# Editing a minibinder against a UPAR/Ly6 domain protein

Target, a UPAR/Ly6 domain-containing protein from Henosepilachna vigintioctopunctata: MDSLPRNEFINVYVRNLRECAEVCQKCTSSNSNSNCKYGGLYREEDCPNGKKTCYRMSYTLNGEKVYQRGCNNDNFCNSQRQRSDIQVLQCYQCTEYFCNTGTLI

Starting binder, a helical miniprotein of 83 residues: QSYYRKLELFVIANARNDRFIDEMKRELSAGDVAAFLQAAEELRALAKAGDRAGSDRYLADLAKRYPKLGKFLEEHLKEAEKQ

Folding the sequences together gives this model.
Amino acid sequence: MDSLPRNEFINVYVRNLRECAEVCQKCTSSNSNSNCKYGGLYREEDCPNGKKTCYRMSYTLNGEKVYQRGCNNDNFCNSQRQRSDIQVLQCYQCTEYFCNTGTLI
Amino acid sequence: QSYYRKLELFVIANARNDRFIDEMKRELSAGDVAAFLQAAEELRALAKAGDRAGSDRYLADLAKRYPKLGKFLEEHLKEAEKQ
């Protein structure tokens, strides 16, 4: 592709026209051998209105590590970090279709 | 169709999985691997456009044009579903 420099940057701009995830990976598990930790599962949820951001999170609750993925609003990770009953270890958000499939630690 | 939806999500998830890609490179041709990575990008675009029929056709055509890739994906999807 013989491109002007602006063509490459236009592609980045266009992706922002609707930053909504319609489908996200869905799981919850405290098992460190589960696909919820590694992101190989294909289980999904359709995201309801107002919850069109994918997230993936690991946290501890009462000394137990938990892995969780799903749909939520775009403030989800911030709200989880403010909870006094858990310690967030990792929390990532993304808005592309089924984008929350990365490994959790 | 439920199968093609599962296969779509499997392709999208594992296109970002380096261990899966490394295994694919050991068993399939470079052309098969390139087709898999392109399929992940096309399926994301078709999903963004809401084109379910186009996604199903793309996956069916992919398996026809790249039968070893299609077999590889089917086998690994079955393994993943056992968990």
């Amino acid at each position: 592709m013989d491109s002007l420099p602006r063509n490459e940057f236009i592609n980045v701009y266009v992706r922002n026209l609707r930053e909504c995830a319609e489908v996200c990976q869905k799981c919850t598990s405290s098992n460190s051998n589960s696909n919820c930790k590694y992101g190989g599962l294909y289980r999904e949820e359709d995201c309801p209105n107002g919850k069109k951001t994918c997230y993936r999170m690991s946290y501890t609750l009462n000394g137990e590590k938990v892995y969780q993925r799903g749909c939520n609003n775009d403030n989800f990770c911030n709200s989880q970090r403010q909870r006094s009953d858990i310690q967030v270890l990792q929390c990532y958000q993304c808005t592309e279709y089924f984008c929350n499939t990365g490994t959790l630690i | 169709q439920s199968y093609y939806r599962k296969l779509e999500l499997f392709v999208i998830a594992n296109a970002r999985n380096d261990r899966f890609i490394d295994e694919m490179k050991r068993e399939l041709s470079a052309g098969d691997v390139a087709a898999f990575l392109q399929a992940a990008e096309e399926l994301r675009a078709l999903a963004k456009a809401g084109d379910r029929a186009g996604s199903d056709r793309y996956l069916a055509d992919l398996a026809k044009r790249y039968p070893k890739l299609g077999k590889f994906l089917e086998e690994h999807l079955k393994e993943a579903e056992k968990q």

The site consisted largely of target loops, with aromatic Tyr97 and Phe98 between Glu96 and Thr101, a second stretch around Gly40, and acidic Glu44 and Asp46 on a strand. The binder approached mainly through helix 1, supported by helix 3. All structures here were computed, so every effect on binding is a prediction rather than a measurement.

1. The first variant was R5E/K48R. Binder Arg5 formed salt bridges with target Glu44 and Asp46, while Lys48 had no steady contact. The pair was expected to weaken binding. No reliable pose emerged, and Glu5 may have been repelled by the acidic strand.

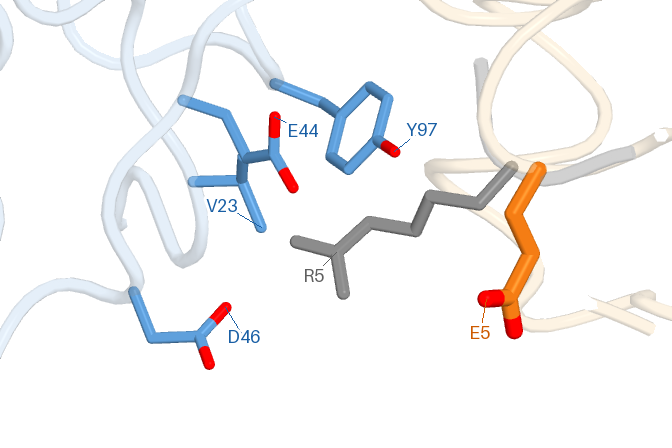
R5E near target Glu44 and Asp46, with the old side chain gray, the new one orange and target residues blue. Here and below, any dashes link polar atoms that lie close in one sampled model; the text goes by what most predictions agree on, which may be fewer bonds.

2. R5I/E8F replaced the same arginine along with Glu8, which hydrogen-bonded to target Tyr97. Introduced into the binder, these edits gave a much lower predicted affinity. The complex could not be modelled reliably, perhaps because neither hydrophobic replacement could supply the polar contacts removed.

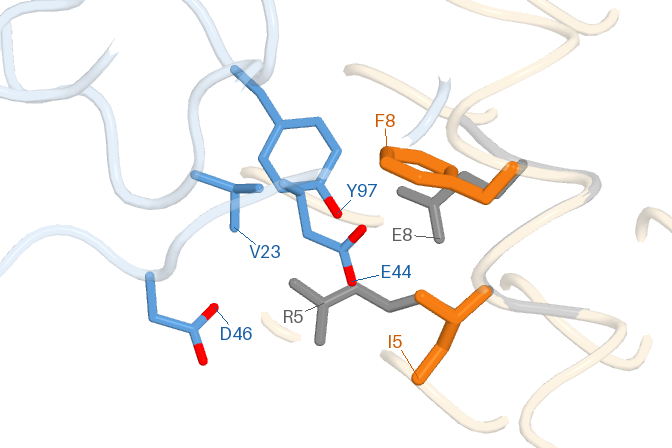
R5I/E8F laid onto the earlier design's pose, near target Glu44, Asp46 and Tyr97.

3. R5Q/A13Y changed Arg5 and, further along helix 1, Ala13, which rested against target Thr101. Should the pair be adopted, the models suggested, the target would be held far more weakly. The pose was uncertain; a tyrosine may have been too large for the alanine's space.

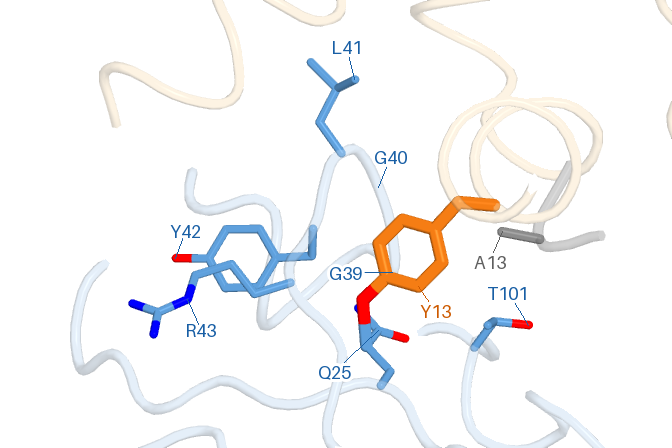
A13Y among target Gly40, Leu41, Tyr42 and Thr101.

4. L9D/I12Q altered two helix 1 residues that lay against target Tyr97 and Phe98, with Leu9 also reaching Tyr42 and Glu44. Once they were introduced, the predicted interaction weakened sharply. No dependable pose remained, plausibly because polar groups covered the rings poorly and Asp9 brought negative charge toward Glu44.

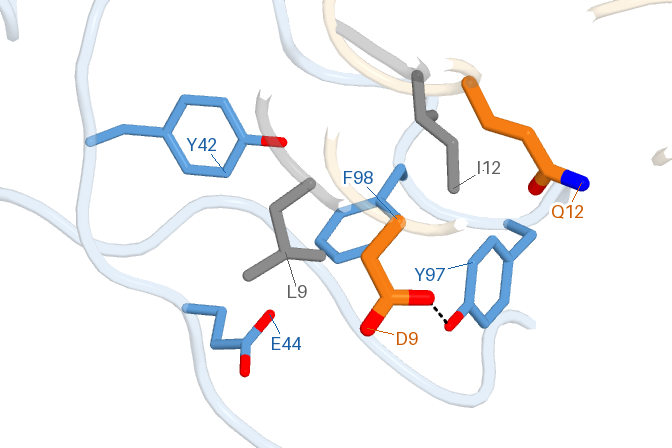
L9D/I12Q beside target Glu44, Tyr97 and Phe98.

5. R5Y/A47S replaced the salt-bridging Arg5 and helix 3's Ala47, which touched target Tyr97. Modelled with the target, this variant seemed about equal to the starting design, which was retained. Tyr5 grazed target Val23, Glu44 and Tyr97, Ser47 still met Tyr97, and binder Lys48 paired with target Glu19. Arg5's salt bridges thus appeared dispensable.

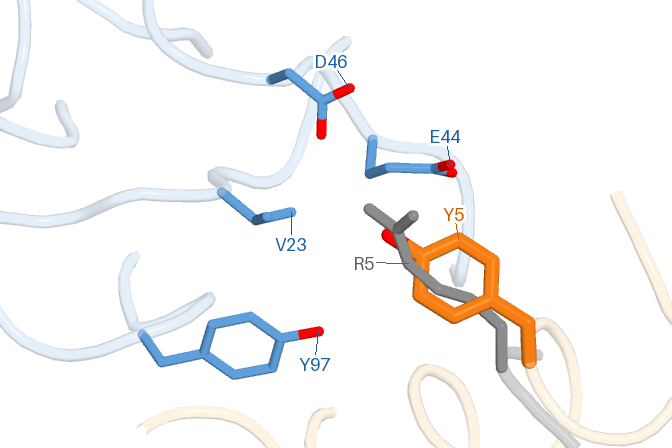
R5Y near target Val23, Glu44, Asp46 and Tyr97.

6. I12L/K48R changed Ile12, against target Tyr97 and Phe98, and the unengaged Lys48. The pair was expected to improve binding and became the best design so far. Leu12 kept both ring contacts, and Arg48 formed a salt bridge with target Glu96. Binder Arg16 now hydrogen-bonded to target Thr101, which Ala13 left, but came near the positive target Arg56. The new bridge may have helped, though neither edit was tested alone.

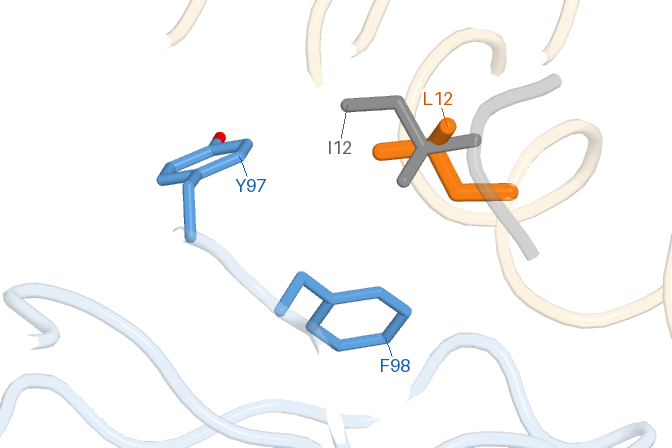
I12L beside target Tyr97 and Phe98.

7. L9F/A13L enlarged Leu9, which contacted target Glu44, Tyr97 and Phe98, and Ala13, now against target Gly40. These edits left the predicted affinity severely compromised. No trustworthy pose was found, suggesting that this helix face lacked room for the combined bulk.

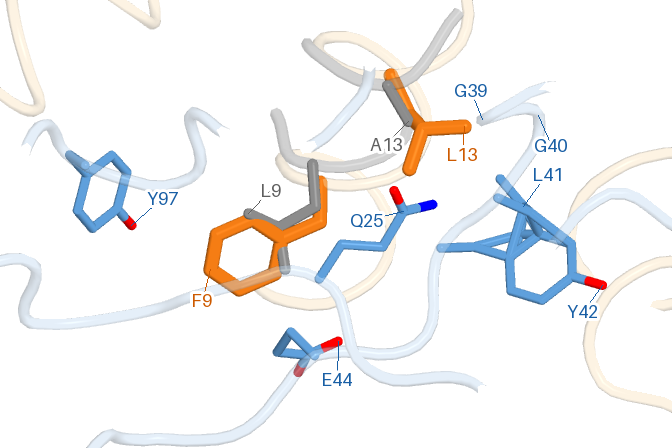
L9F/A13L near target Gly40, Leu41, Glu44 and Tyr97.

8. N17F replaced a binder loop residue resting on target Gly40. With this edit, the target was predicted to be held much more weakly. The binder could not be placed reliably; a rigid ring probably fitted poorly so near the target backbone.

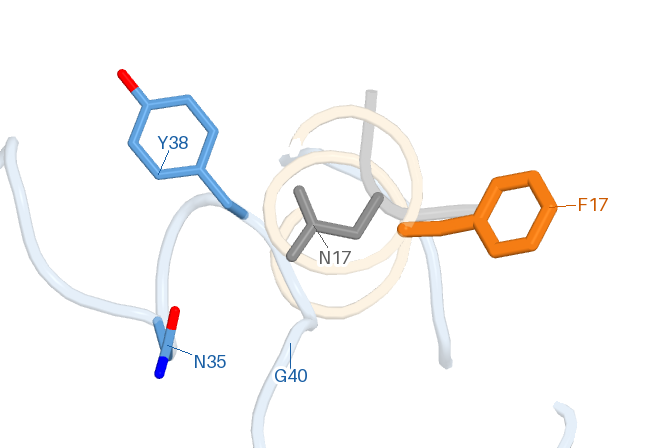
N17F laid onto the earlier design's pose, near target Asn35, Tyr38 and Gly40.

9. N14D/A30P changed helix 1's Asn14, which touched target Gly40 and hydrogen-bonded to its backbone, and helix 3's Ala30, which had no steady contact. Once they were introduced, the modelled interaction strengthened, and both were carried forward. Asp14 kept the packing without that hydrogen bond, and Pro30 stayed off the target, so the contacts did not explain the gain.

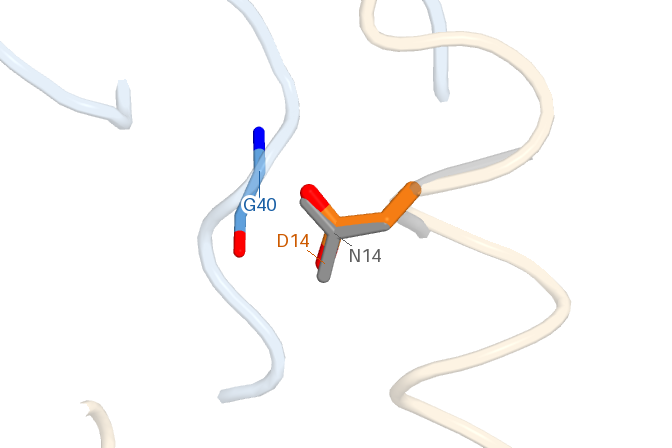
N14D beside target Gly40.

10. A13S added a hydroxyl where Ala13 brushed target Gln25, Gly39, Leu41, Phe98 and Thr101. The modelled variant seemed a weaker binder. Ser13 hydrogen-bonded to Gln25 and the Leu41 backbone, and binder Phe10 gained contact with target Tyr42. These additions may not have repaid the cost of burying a hydroxyl, or serine's lower helix propensity.

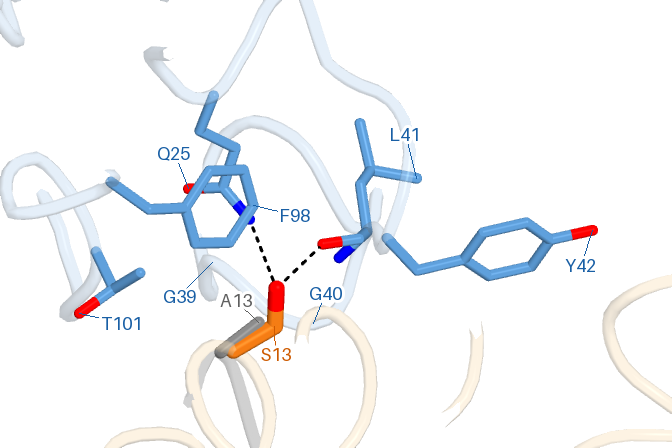
A13S among target Gln25, Leu41, Phe98 and Thr101.

11. E8H/R44Q changed Glu8, hydrogen-bonded to target Tyr97, and helix 3's Arg44, bonded to the backbone of Tyr97 and Phe98. The pair was expected to weaken binding. His8 only skimmed Tyr97, and the shorter Gln44 reached just the Tyr97 backbone. Either loss could have contributed.

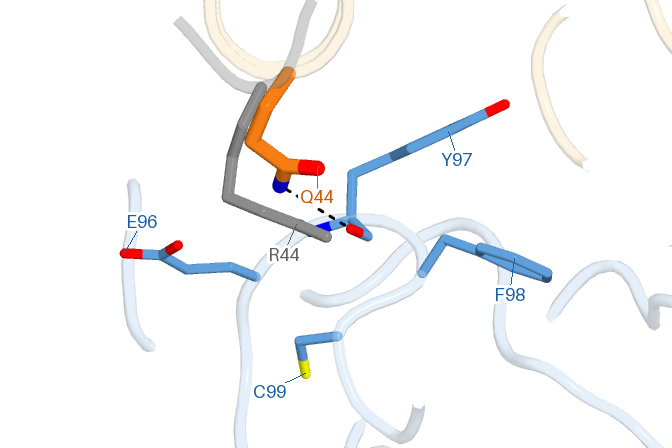
R44Q beside target Glu96, Tyr97, Phe98 and Cys99.

12. E8Y/R16Q replaced Glu8, at target Tyr97, and Arg16, which hydrogen-bonded to target Thr101 and the Cys99 backbone. Together they gave a greatly reduced predicted affinity. Tyr8 touched Tyr97 without a hydrogen bond, and Gln16 held only Thr101. Although binder Gln83 gained a bond to target Asn35, Leu9 and Leu12 lost Tyr97 and Asp14 lost Gly40, suggesting that helix 1 had shifted.

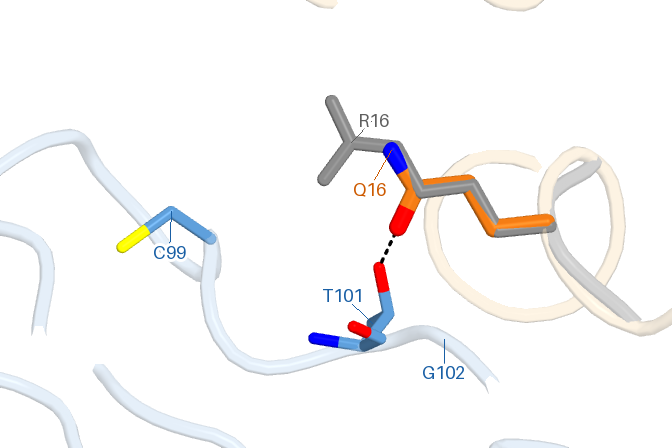
R16Q near target Cys99, Thr101 and Gly102.

13. L9T/L12M changed both leucines covering target Tyr97 and Phe98. Were the pair adopted, the target would be held far more weakly, according to the models. The pose was unreliable. Short, branched threonine and flexible methionine may have matched the rings less well.

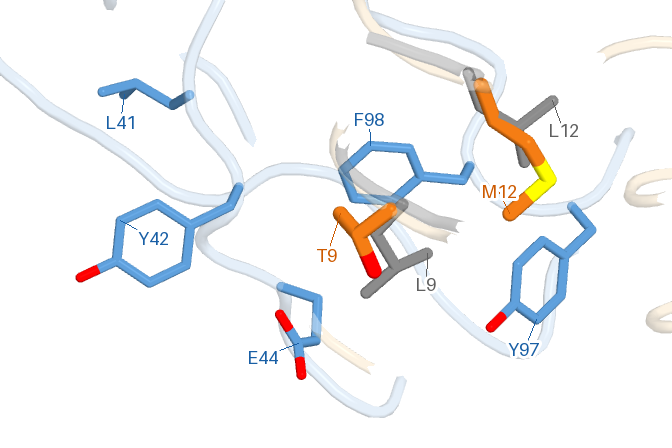
L9T/L12M near target Glu44, Tyr97 and Phe98.

14. R5Y, now alone, removed the salt bridges to target Glu44 and Asp46. The predicted interaction strengthened, making this the best design so far. Tyr5 lightly touched target Val23, Glu44 and Tyr97, while binder Glu8 lost its hold on Tyr97. The contacts offered little explanation, though the ring may have suited this partly nonpolar edge. Variant 5 had a different background, so its result could not be pinned on A47S.

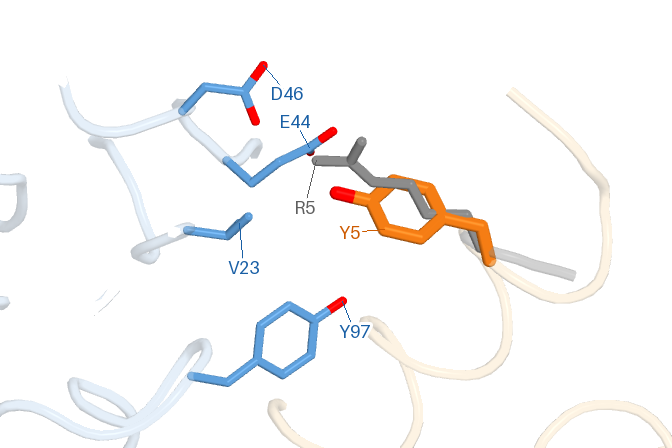
R5Y beside target Val23, Glu44, Asp46 and Tyr97.

15. R16D reversed the charge of Arg16, which bonded to target Thr101, touched Gly102 and lay near Arg56. In the modelled complex, this variant seemed about equally strong and was not kept. Asp16 retained Thr101 but lost Gly102, a loss that relief from repulsion may have offset.

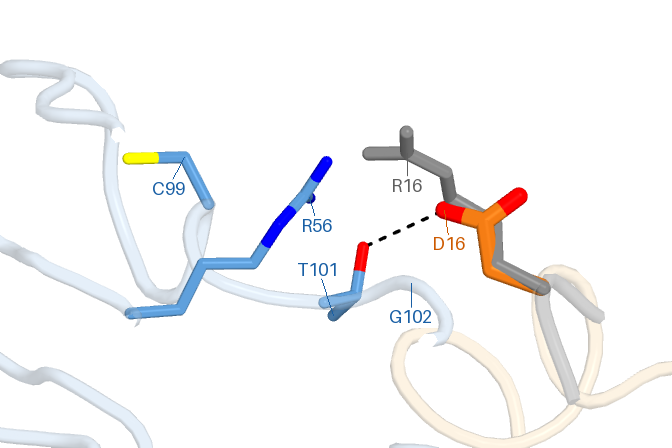
R16D near target Arg56, Thr101 and Gly102.

16. Y5A/R16E removed Tyr5's light contacts around target Glu44 and replaced Arg16 at target Thr101. The pair was expected to weaken binding greatly. Ala5 made no steady contact, and Glu16 merely brushed target Tyr38 and Thr101 to Thr103. Binder Asn17 lost Tyr38, and Arg19 traded a bond to the target Asn33 backbone for one to Tyr38. Loosening both ends of helix 1 was a plausible cause.

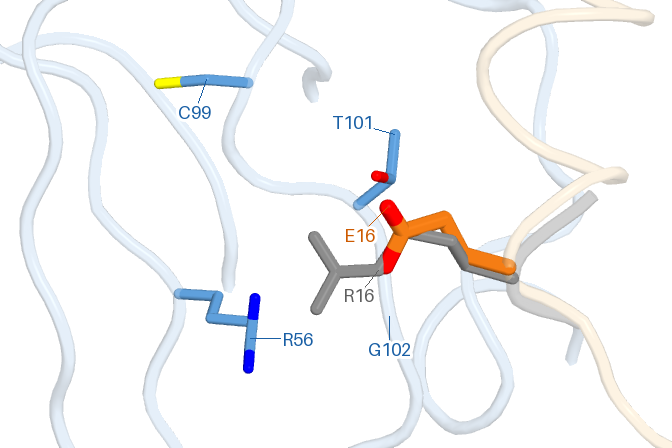
R16E near target Arg56, Thr101 and Gly102.

17. E8Q/R52F changed Glu8 and helix 4's Arg52, both now only grazing target Tyr97. Introduced into the binder, they improved the predicted affinity and were carried forward. Gln8 lay against Tyr97 and hydrogen-bonded to it, and Phe52 also met the ring. Fuller enclosure of this tyrosine probably helped, though the edits' shares were unresolved.

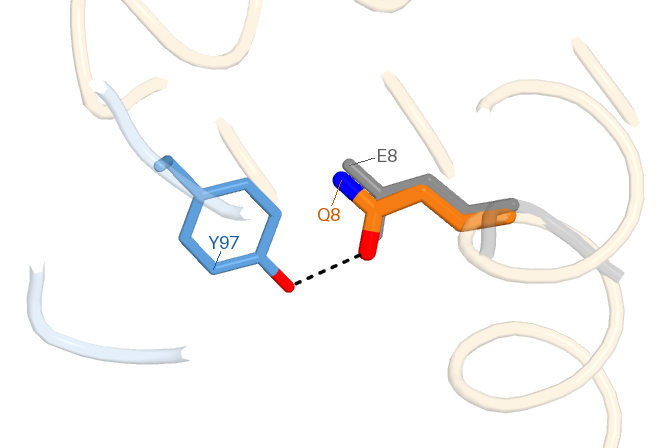
E8Q beside target Tyr97.

18. R16D was tried again, with Arg16 now bonded to both the side chain and backbone of target Thr101 and still touching Gly102. This time the target was predicted to be held more weakly. Asp16 lost the backbone bond and Gly102, although binder Ala13 gained target Gly40. Arginine apparently had more to lose here than in variant 15.

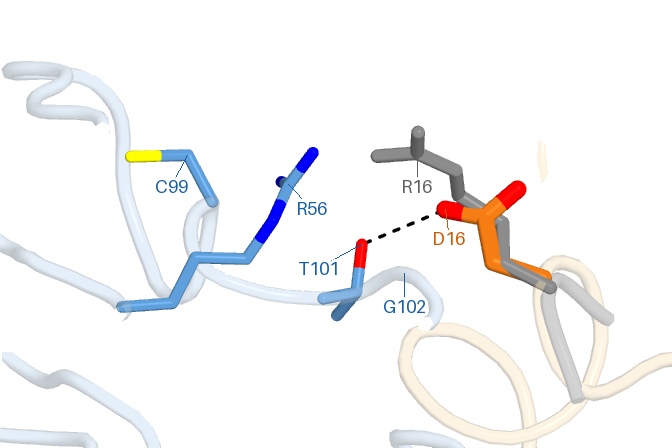
R16D beside target Arg56, Cys99, Thr101 and Gly102.

19. L12F/D18E changed Leu12, against target Tyr97 and Phe98, and helix 2's Asp18, which skimmed target Thr103. Once they were introduced, the modelled interaction weakened sharply. Phe12 kept both ring contacts, but binder Gln8 lost its packing against Tyr97, Ala13 lost Phe98, and Glu18 made no steady contact. The larger ring may have displaced its neighbours.

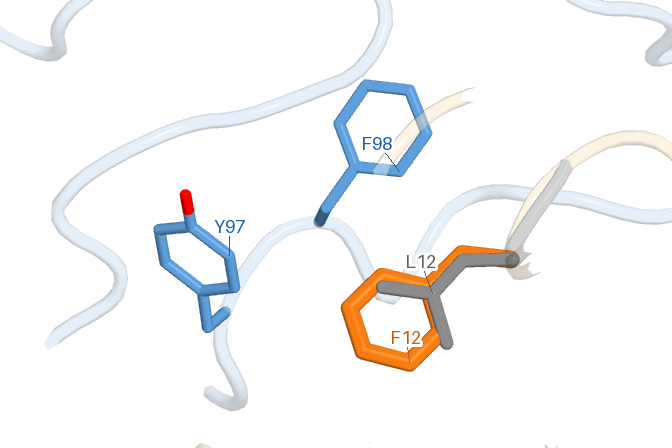
L12F beside target Tyr97 and Phe98.

The best design overall was variant 17, carrying R5Y/E8Q/I12L/N14D/A30P/K48R/R52F. It was predicted to bind far better than the starting design, with a confidently modelled interface.

Final binder: QSYYYKLQLFVLADARNDRFIDEMKRELSPGDVAAFLQAAEELRALARAGDFAGSDRYLADLAKRYPKLGKFLEEHLKEAEKQ

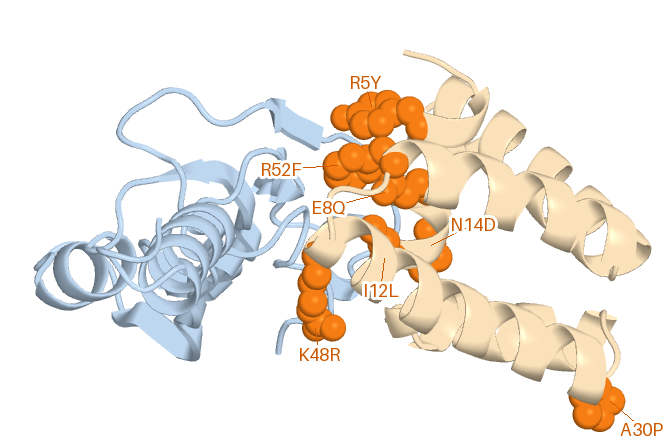
The whole final complex, with the target pale blue, the binder pale orange and side chains that differ from the start as orange spheres.

The predictions favored a binder that surrounded target Tyr97 and Phe98, with leucines at 9 and 12 covering both rings and Gln8, Ala47 and Phe52 enclosing Tyr97. Long, positive side chains suited the same target loop: binder Arg44 reached its backbone, Arg48 paired with Glu96, and Arg16 held Thr101 despite nearby Arg56. Near target Glu44, tyrosine was preferred to arginine at binder position 5, while Lys6 supplied a salt bridge. Along target Tyr38 to Leu41, the models favored compact Ala13, Asp14 and Asn17, flanked by Phe10 and Arg19.

The clearest things to avoid were a hydroxyl at 13, a bulky ring at 17, and aspartate at 16 once arginine was fully engaged. Paired edits also argued, less certainly, against polar or larger residues at 9 and 12, bulk at 13, negative charge at 5 and a shorter side chain at 44.